A tyrosine on the first helix of the target is the landmark of this site: an aromatic ring with a polar hydroxyl, ringed by greasy side chains and flanked by charged ones. The target is a DUF4351 domain-containing protein from unclassified Dorea, and the binder is an 83-residue minibinder. Every structure and every effect on binding described here comes from a structure prediction model's scoring of the interface; nothing is measured.

Target sequence: MKDSQKKSTVLEGYTYFVEKVRENQRQEMNLEEAVDSAIKDCIDNHVLEDFFKNRRDEVKKMTHLDYTWEKRERLIRMEEYADGKAEGMREGEAAGMLKGKAAGIREGEAVGKLKGKIDSLMEILQELGDVPEALQTRIKSEKDLQVLTSWLKAVARADSVEEFQAKAGLL

Starting binder: SGLLEDIDGGLDEIIQSINNAPSDKALEVFQLFGIKLHIIRLKYEDVADSGDSQKEKERKKRPIRKQFEKLMREFRKARAALN

The landmark is target Tyr14. In the starting model, four binder residues lie against it: Ile18 on helix 1, and Gln31, Ile35 and His38 on helix 2. Helix 2 supplies most of the interface. Its greasy side chains reach target Phe17, Phe51, Val59 and Met62, while its charged residues pair with target Lys6, Arg22 and Glu58. Helix 3 adds a smaller edge near target Trp69. This is the first working design, and each trial is compared with the working design of the moment.

Trial 1 makes the mutation I40W on binder helix 2. Ile40 sits towards the edge of the interface, where it rests on target Met62. The larger aromatic ring underperforms in silico, so Ile40 stays. Trp40 keeps Met62 and adds target Leu65, but neighbouring binder Ile39 loses Val59 and Thr63, and binder Lys43 loses its hydrogen bond to the backbone of His64. A likely reading is that the bulk of tryptophan costs its neighbours more than it gains.

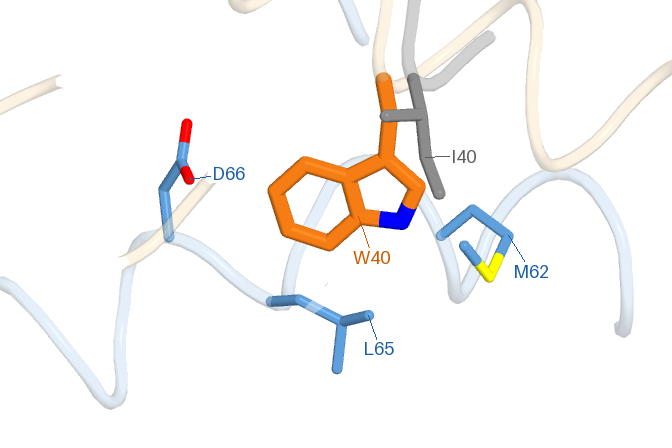
Close-up of I40W, with the old side chain in gray, the new one in orange and target residues Met62, Leu65 and Asp66 in blue. These views use one predicted model apiece and draw its polar contacts as dashes; only those that persist from model to model count as bonds in the text.

Trial 2 combines two mutations on helix 2, K36L and I39M. Binder Lys36 lies along target Glu58 and Met62 and forms a salt bridge with Glu58. Binder Ile39 fills a pocket lined by target Val35, Val59, Met62 and Thr63. The modelled interface deteriorates badly, and the pair is dropped. The model no longer places either new side chain reliably, so there are no new contacts to read. Losing the positive charge opposite Glu58 probably hurts, but this trial can't divide the blame between the two mutations.

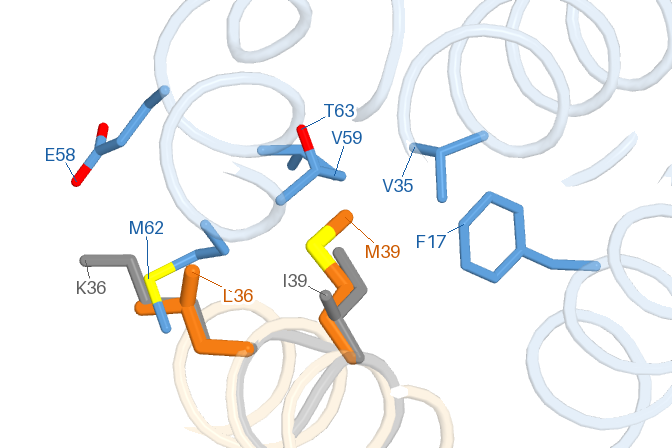
Close-up of K36L and I39M, laid onto the earlier design's pose, with target residues Phe17, Val35, Glu58, Val59, Met62 and Thr63.

Trial 3 turns to binder helix 3 with R62H. Arg62 makes no favourable contact; its positive charge simply sits near that of target Arg77. The mutation is predicted to be harmless, with no real change in either direction, and the working design keeps Arg62. His62 settles on nothing in the target. The position seems to lie too far out to matter much.

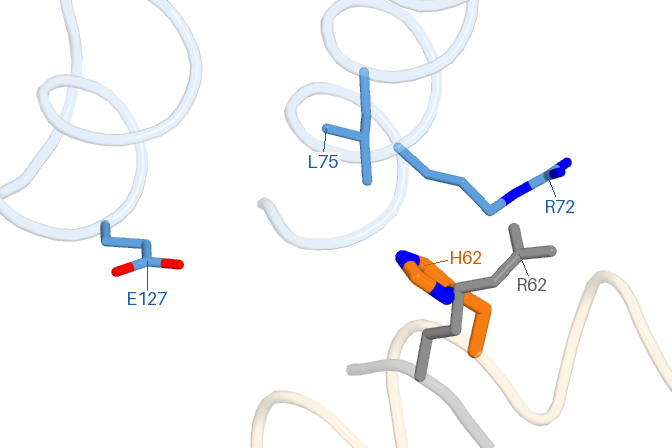
Close-up of R62H, with target residues Arg72, Leu75 and Glu127.

Trial 4 trims a side chain on binder helix 1 with I18V. Ile18 rests on target Leu11 and Tyr14, and valine is the same kind of residue with one carbon fewer. The smaller side chain outperforms in silico, and Val18 enters the working design. Its own contacts are lighter, only grazing target Val10, Leu11 and Tyr14, while binder Ile35 gains target Phe52. Those contacts don't clearly explain the gain; perhaps the slimmer residue lets the helices settle a little better.

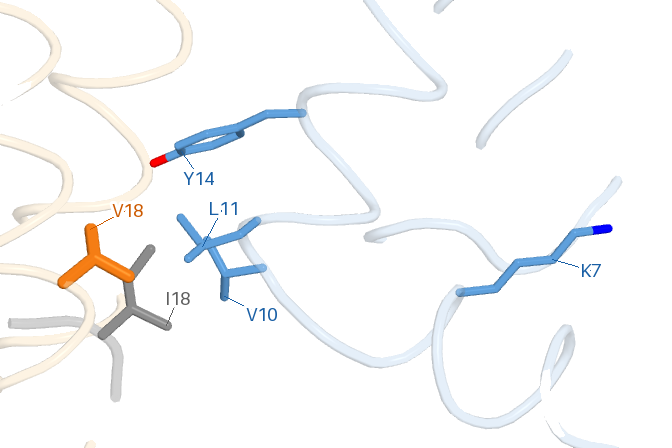
Close-up of I18V, with target residues Lys7, Val10, Leu11 and Tyr14.

Trial 5 returns to binder position 36, this time alone, with K36M. The lysine still lies against target Glu58 and Met62 and holds its salt bridge to Glu58. Methionine is similarly long but uncharged. Predicted affinity is lower, and Lys36 is retained. Met36 keeps the contact with target Met62 but loses Glu58 altogether. The likeliest cause is the missing charge, since an acidic partner is left without its basic one.

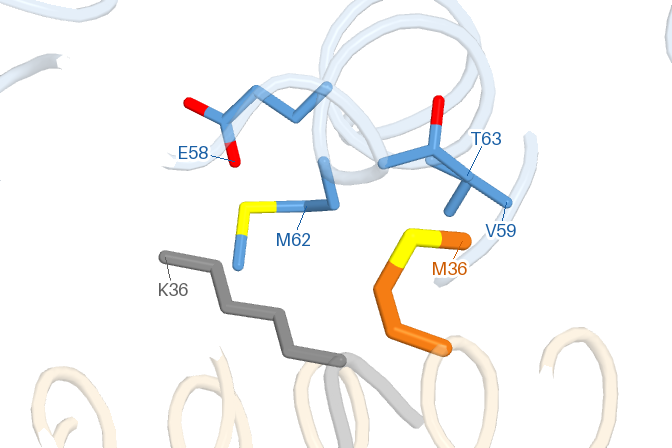
Close-up of K36M, with target residues Glu58, Val59, Met62 and Thr63.

Trial 6 pairs K43Y on helix 2 with I64V on helix 3. Binder Lys43 lies against target Leu31 and Thr63, and its side chain hydrogen-bonds to the backbone of Met62 and His64. Binder Ile64 only brushes target Leu65. Together the mutations are predicted to be harmful, and neither is carried forward. Tyr43 moves onto target Leu65 and gives up the lysine's contacts, while Val64 touches nothing steadily. New contacts appear further out, with binder Lys66 on target Arg157 and binder Arg73 in a salt bridge with target Asp159, but they don't make up the difference. Which mutation does the damage remains open.

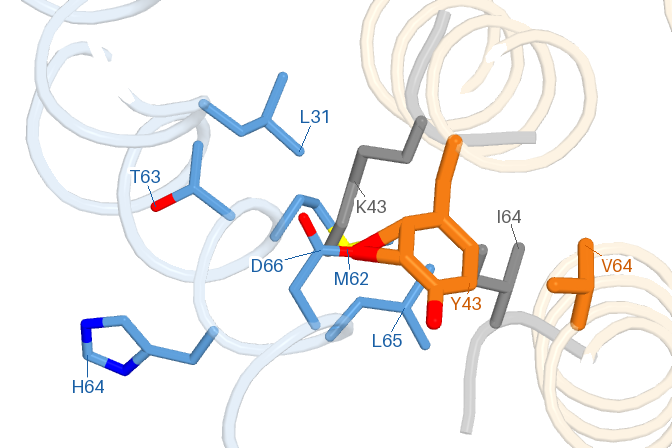
Close-up of K43Y and I64V, with target residues Leu31, Met62, Thr63, His64, Leu65 and Asp66.

Trial 7 places a side chain where there is none: G34L, in the middle of helix 2. Binder Gly34 comes close to target Tyr14 but has almost nothing to offer it. The modelled interface improves greatly, and Leu34 joins the working design. The leucine lies squarely against the Tyr14 ring. On helix 1, Val18 now rests on target Leu11, and the backbone of binder Ala21 hydrogen-bonds to target Lys7. The backbone hydrogen bond from binder Gln31 to Tyr14 is lost. A likely reason is that leucine covers greasy surface and also suits a helix far better than flexible glycine.

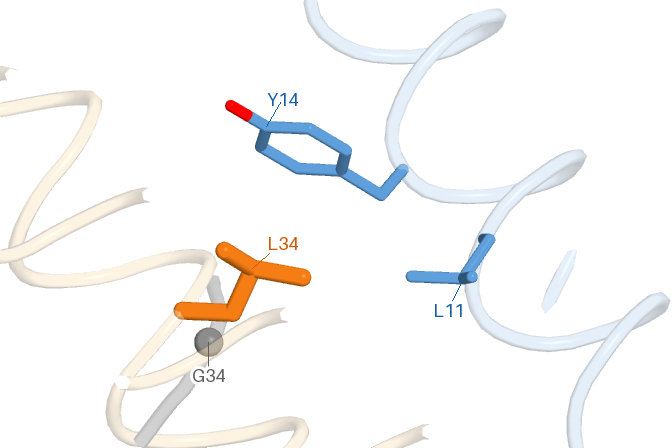
Close-up of G34L, with target residues Leu11 and Tyr14.

Trial 8 cuts binder Lys43 back to a stub with K43A. As before, the lysine touches target Leu31 and Thr63 and hydrogen-bonds to the backbone of Met62 and His64. Removing all this leaves the prediction about level, and the working design keeps its lysine. Ala43 merely skims target Leu31. The lost hydrogen bonds would suggest a penalty, yet none appears, so they probably contribute little. It also follows that losing the lysine's contacts is a poor explanation for trial 6.

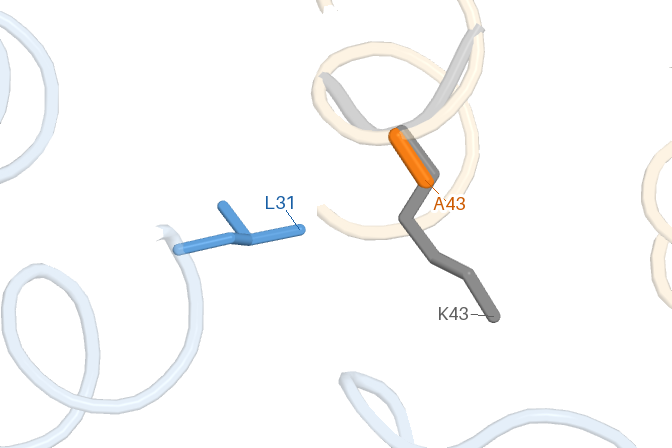
Close-up of K43A, with the old binder laid onto the new pose and target residue Leu31.

Trial 9 makes the mutation L34P. Binder Leu34 covers target Tyr14 from mid-helix, and proline is also greasy but is a poor fit inside a helix. The variant underperforms in silico, and Leu34 stays. Pro34 still touches Tyr14, so that contact alone isn't enough. Around it, binder Gln31 loses target Leu48, Leu32 loses Glu58 and His38 loses its hydrogen bond to Tyr14. These scattered losses fit a disturbed helix.

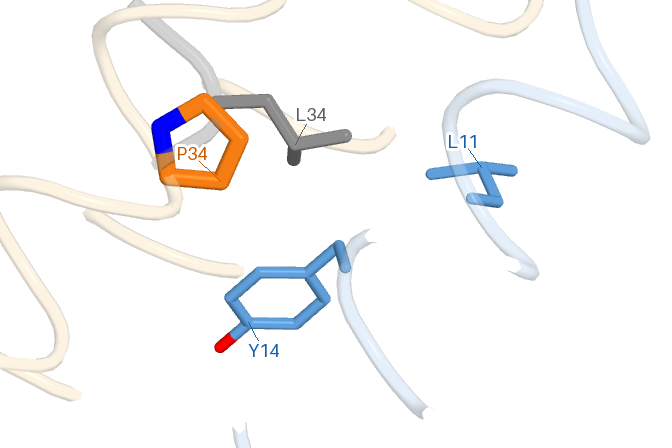
Close-up of L34P, with target residues Leu11 and Tyr14.

Trial 10 puts a charge into a greasy spot on helix 2 with L42K. Binder Leu42 nestles between target Val21 and Leu31, close to target Arg22. The predicted effect is severely harmful, and the mutation is rejected. Lys42 still reaches Val21 and Leu31 and even gains a hydrogen bond to target Gln25, but its positive charge now sits beside that of Arg22. Repulsion, together with the cost of burying a charge among greasy residues, is the probable cause.

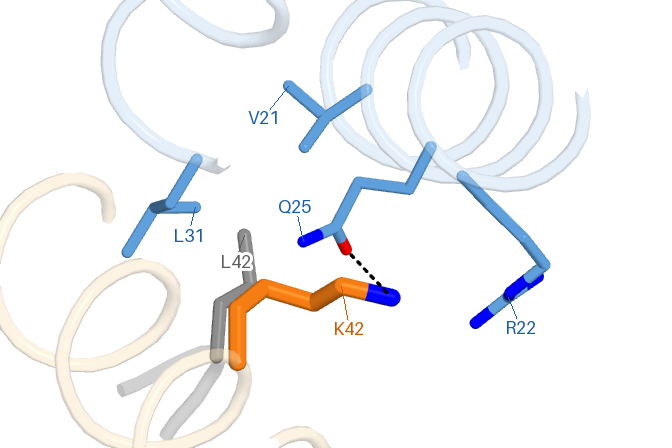
Close-up of L42K, with target residues Val21, Arg22, Gln25 and Leu31.

Trial 11 combines Q31L and L42F, both on helix 2. Binder Gln31 lies against target Val10, Leu48 and Phe51, a greasy setting for a polar side chain. Binder Leu42 again covers Val21 and Leu31. Predicted affinity is higher, and both mutations enter the working design. Leu31 keeps the same three neighbours, while Phe42 spreads over target Val18, Val21, Arg22 and Leu31. More greasy surface against greasy partners is a fair explanation, though the trial can't say how much each mutation contributes.

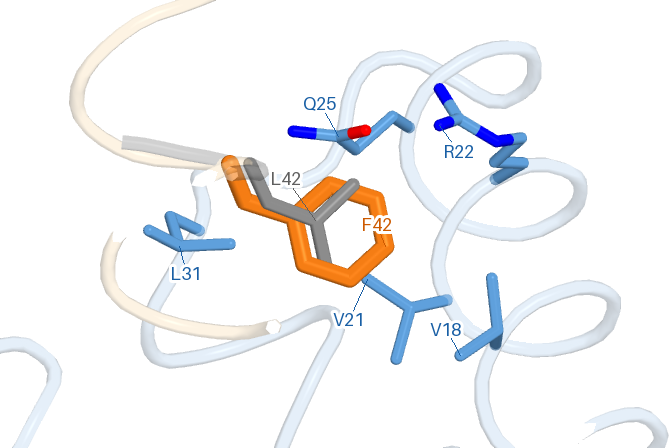
Close-up of L42F, with target residues Val18, Val21, Arg22, Gln25 and Leu31.

Trial 12 makes the mutation L11I on binder helix 1. Binder Leu11, not to be confused with the target's own Leu11, only grazes target Tyr14. The swap is predicted to be neutral, and the working design is unchanged. Ile11 grazes Tyr14 just as lightly, though binder Asp24 loses its contact with target Lys6. Two greasy side chains of equal size at the rim would be expected to behave alike.

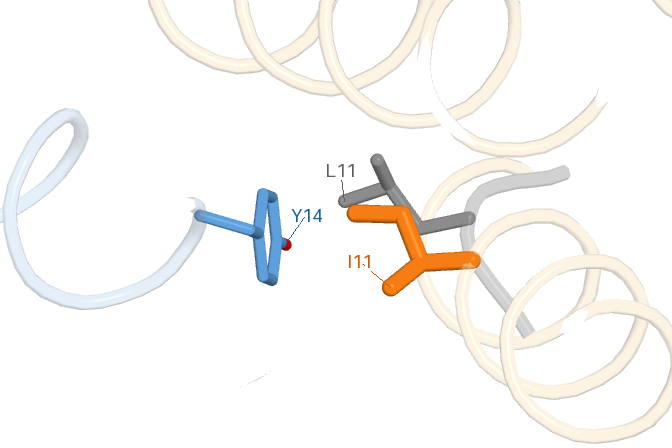
Close-up of L11I, with target residue Tyr14.

Trial 13 joins L34Y and E45D, both on helix 2. Binder Leu34 lies against target Tyr14, and binder Glu45 forms a salt bridge with target Arg22. The modelled interface deteriorates, and both residues stay as they were. Tyr34 still meets Tyr14, but Asp45 makes no steady contact with the target. Aspartate has the same charge on a shorter side chain, so it may simply fall short of Arg22. Whether the bulkier Tyr34 also hurts can't be separated here.

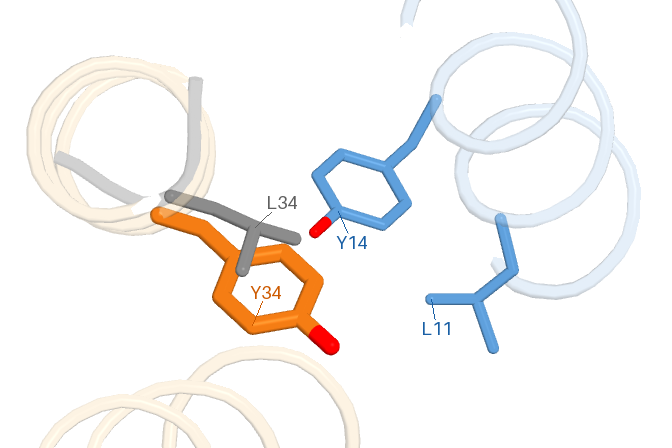
Close-up of L34Y, with target residues Leu11 and Tyr14.

Trial 14 tests the centre of helix 2 with I35E. Binder Ile35 is surrounded by target Phe17, Phe51, Phe52 and Val59. The mutation is predicted to be harmful by a wide margin, and Ile35 remains. Glu35 still touches Phe17, Phe51 and Val59 but loses Phe52, and binder Lys36 loses its salt bridge to target Glu58. A negative charge pressed among aromatic and aliphatic side chains, with no positive partner there, very likely carries a heavy cost.

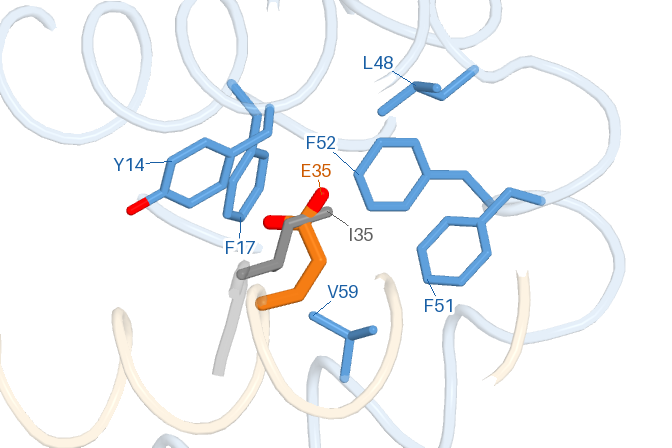
Close-up of I35E, with target residues Tyr14, Phe17, Leu48, Phe51, Phe52 and Val59.

Trial 15 swaps one basic residue for another on helix 3, K66R. Binder Lys66 lies along target Trp69. The result is a tie, and Lys66 is kept. Arg66 rests on Trp69 in the same way. Both side chains are long and positively charged, which probably explains why the model hardly distinguishes them.

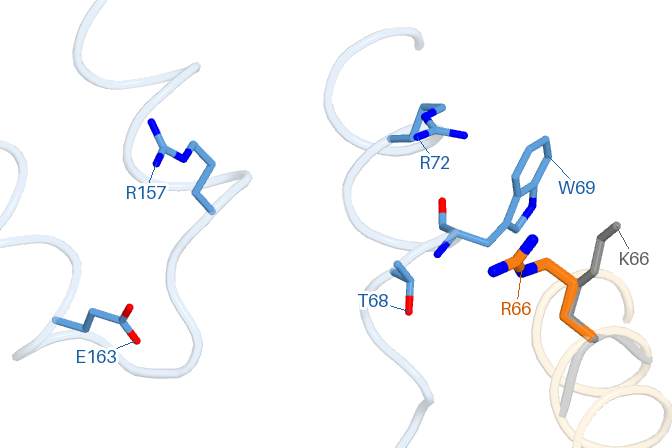
Close-up of K66R, with target residues Thr68, Trp69, Arg72, Arg157 and Glu163.

Trial 16 combines L31Y on helix 2 with R62K on helix 3. Binder Leu31 sits among target Val10, Leu48 and Phe51, while binder Arg62 has no steady partner. The pair underperforms in silico and is not adopted. Tyr31 keeps all three neighbours, adds target Tyr14 and hydrogen-bonds to its backbone, yet binder Ile35 loses Phe52. The added contacts don't explain the drop. Since Lys62 touches nothing either, the larger, more polar Tyr31 is the likelier culprit, though not a proven one.

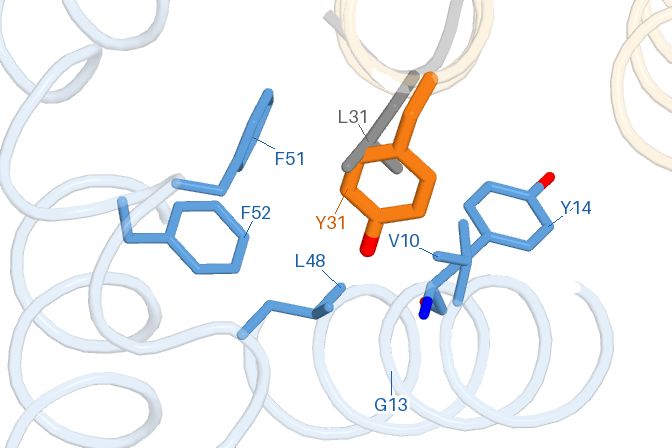
Close-up of L31Y, with target residues Val10, Gly13, Tyr14, Leu48, Phe51 and Phe52.

The overall best is therefore the working design carrying I18V, G34L, Q31L and L42F, and its predicted affinity is far higher than that of the starting binder.

Final binder: SGLLEDIDGGLDEIIQSVNNAPSDKALEVFLLFLIKLHIIRFKYEDVADSGDSQKEKERKKRPIRKQFEKLMREFRKARAALN

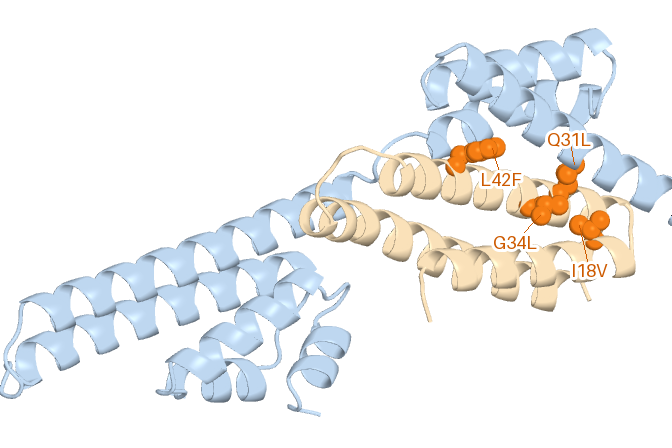
The whole final complex, with the target in pale blue, the binder in pale orange and the side chains that differ from the start as orange spheres.

The predictions favor a binder that lays a greasy helix along this target and keeps its charges for the edges. Binder position 35 is the clearest case: it needs an uncharged, greasy side chain among Phe17, Phe51, Phe52 and Val59. Position 34 wants leucine against Tyr14; glycine offers too little, proline scores worse, and tyrosine fails in company with E45D. Positions 31 and 42 appear to favor leucine and phenylalanine, though these arrived together. Lysine at 42, beside Arg22, is to be avoided, and tyrosine at 31 looks doubtful.

Position 36 calls for a positive charge facing Glu58, as the methionine trial shows on its own. Glu45 opposite Arg22 looks worth keeping, but its shortening was only tried alongside another mutation. The same caution applies to Ile39, whose pocket was disturbed only together with position 36. On the flanks, valine is preferred to isoleucine at 18, for reasons the contacts leave unclear, and tryptophan is too much at 40. Positions 11, 62 and 66 tolerate the single swaps tried, and 43 tolerates alanine, so they offer little to gain from similar changes. The broader lesson is that contacts alone mislead: several variants keep or even add them and still score worse, because size, charge and helix fit matter too.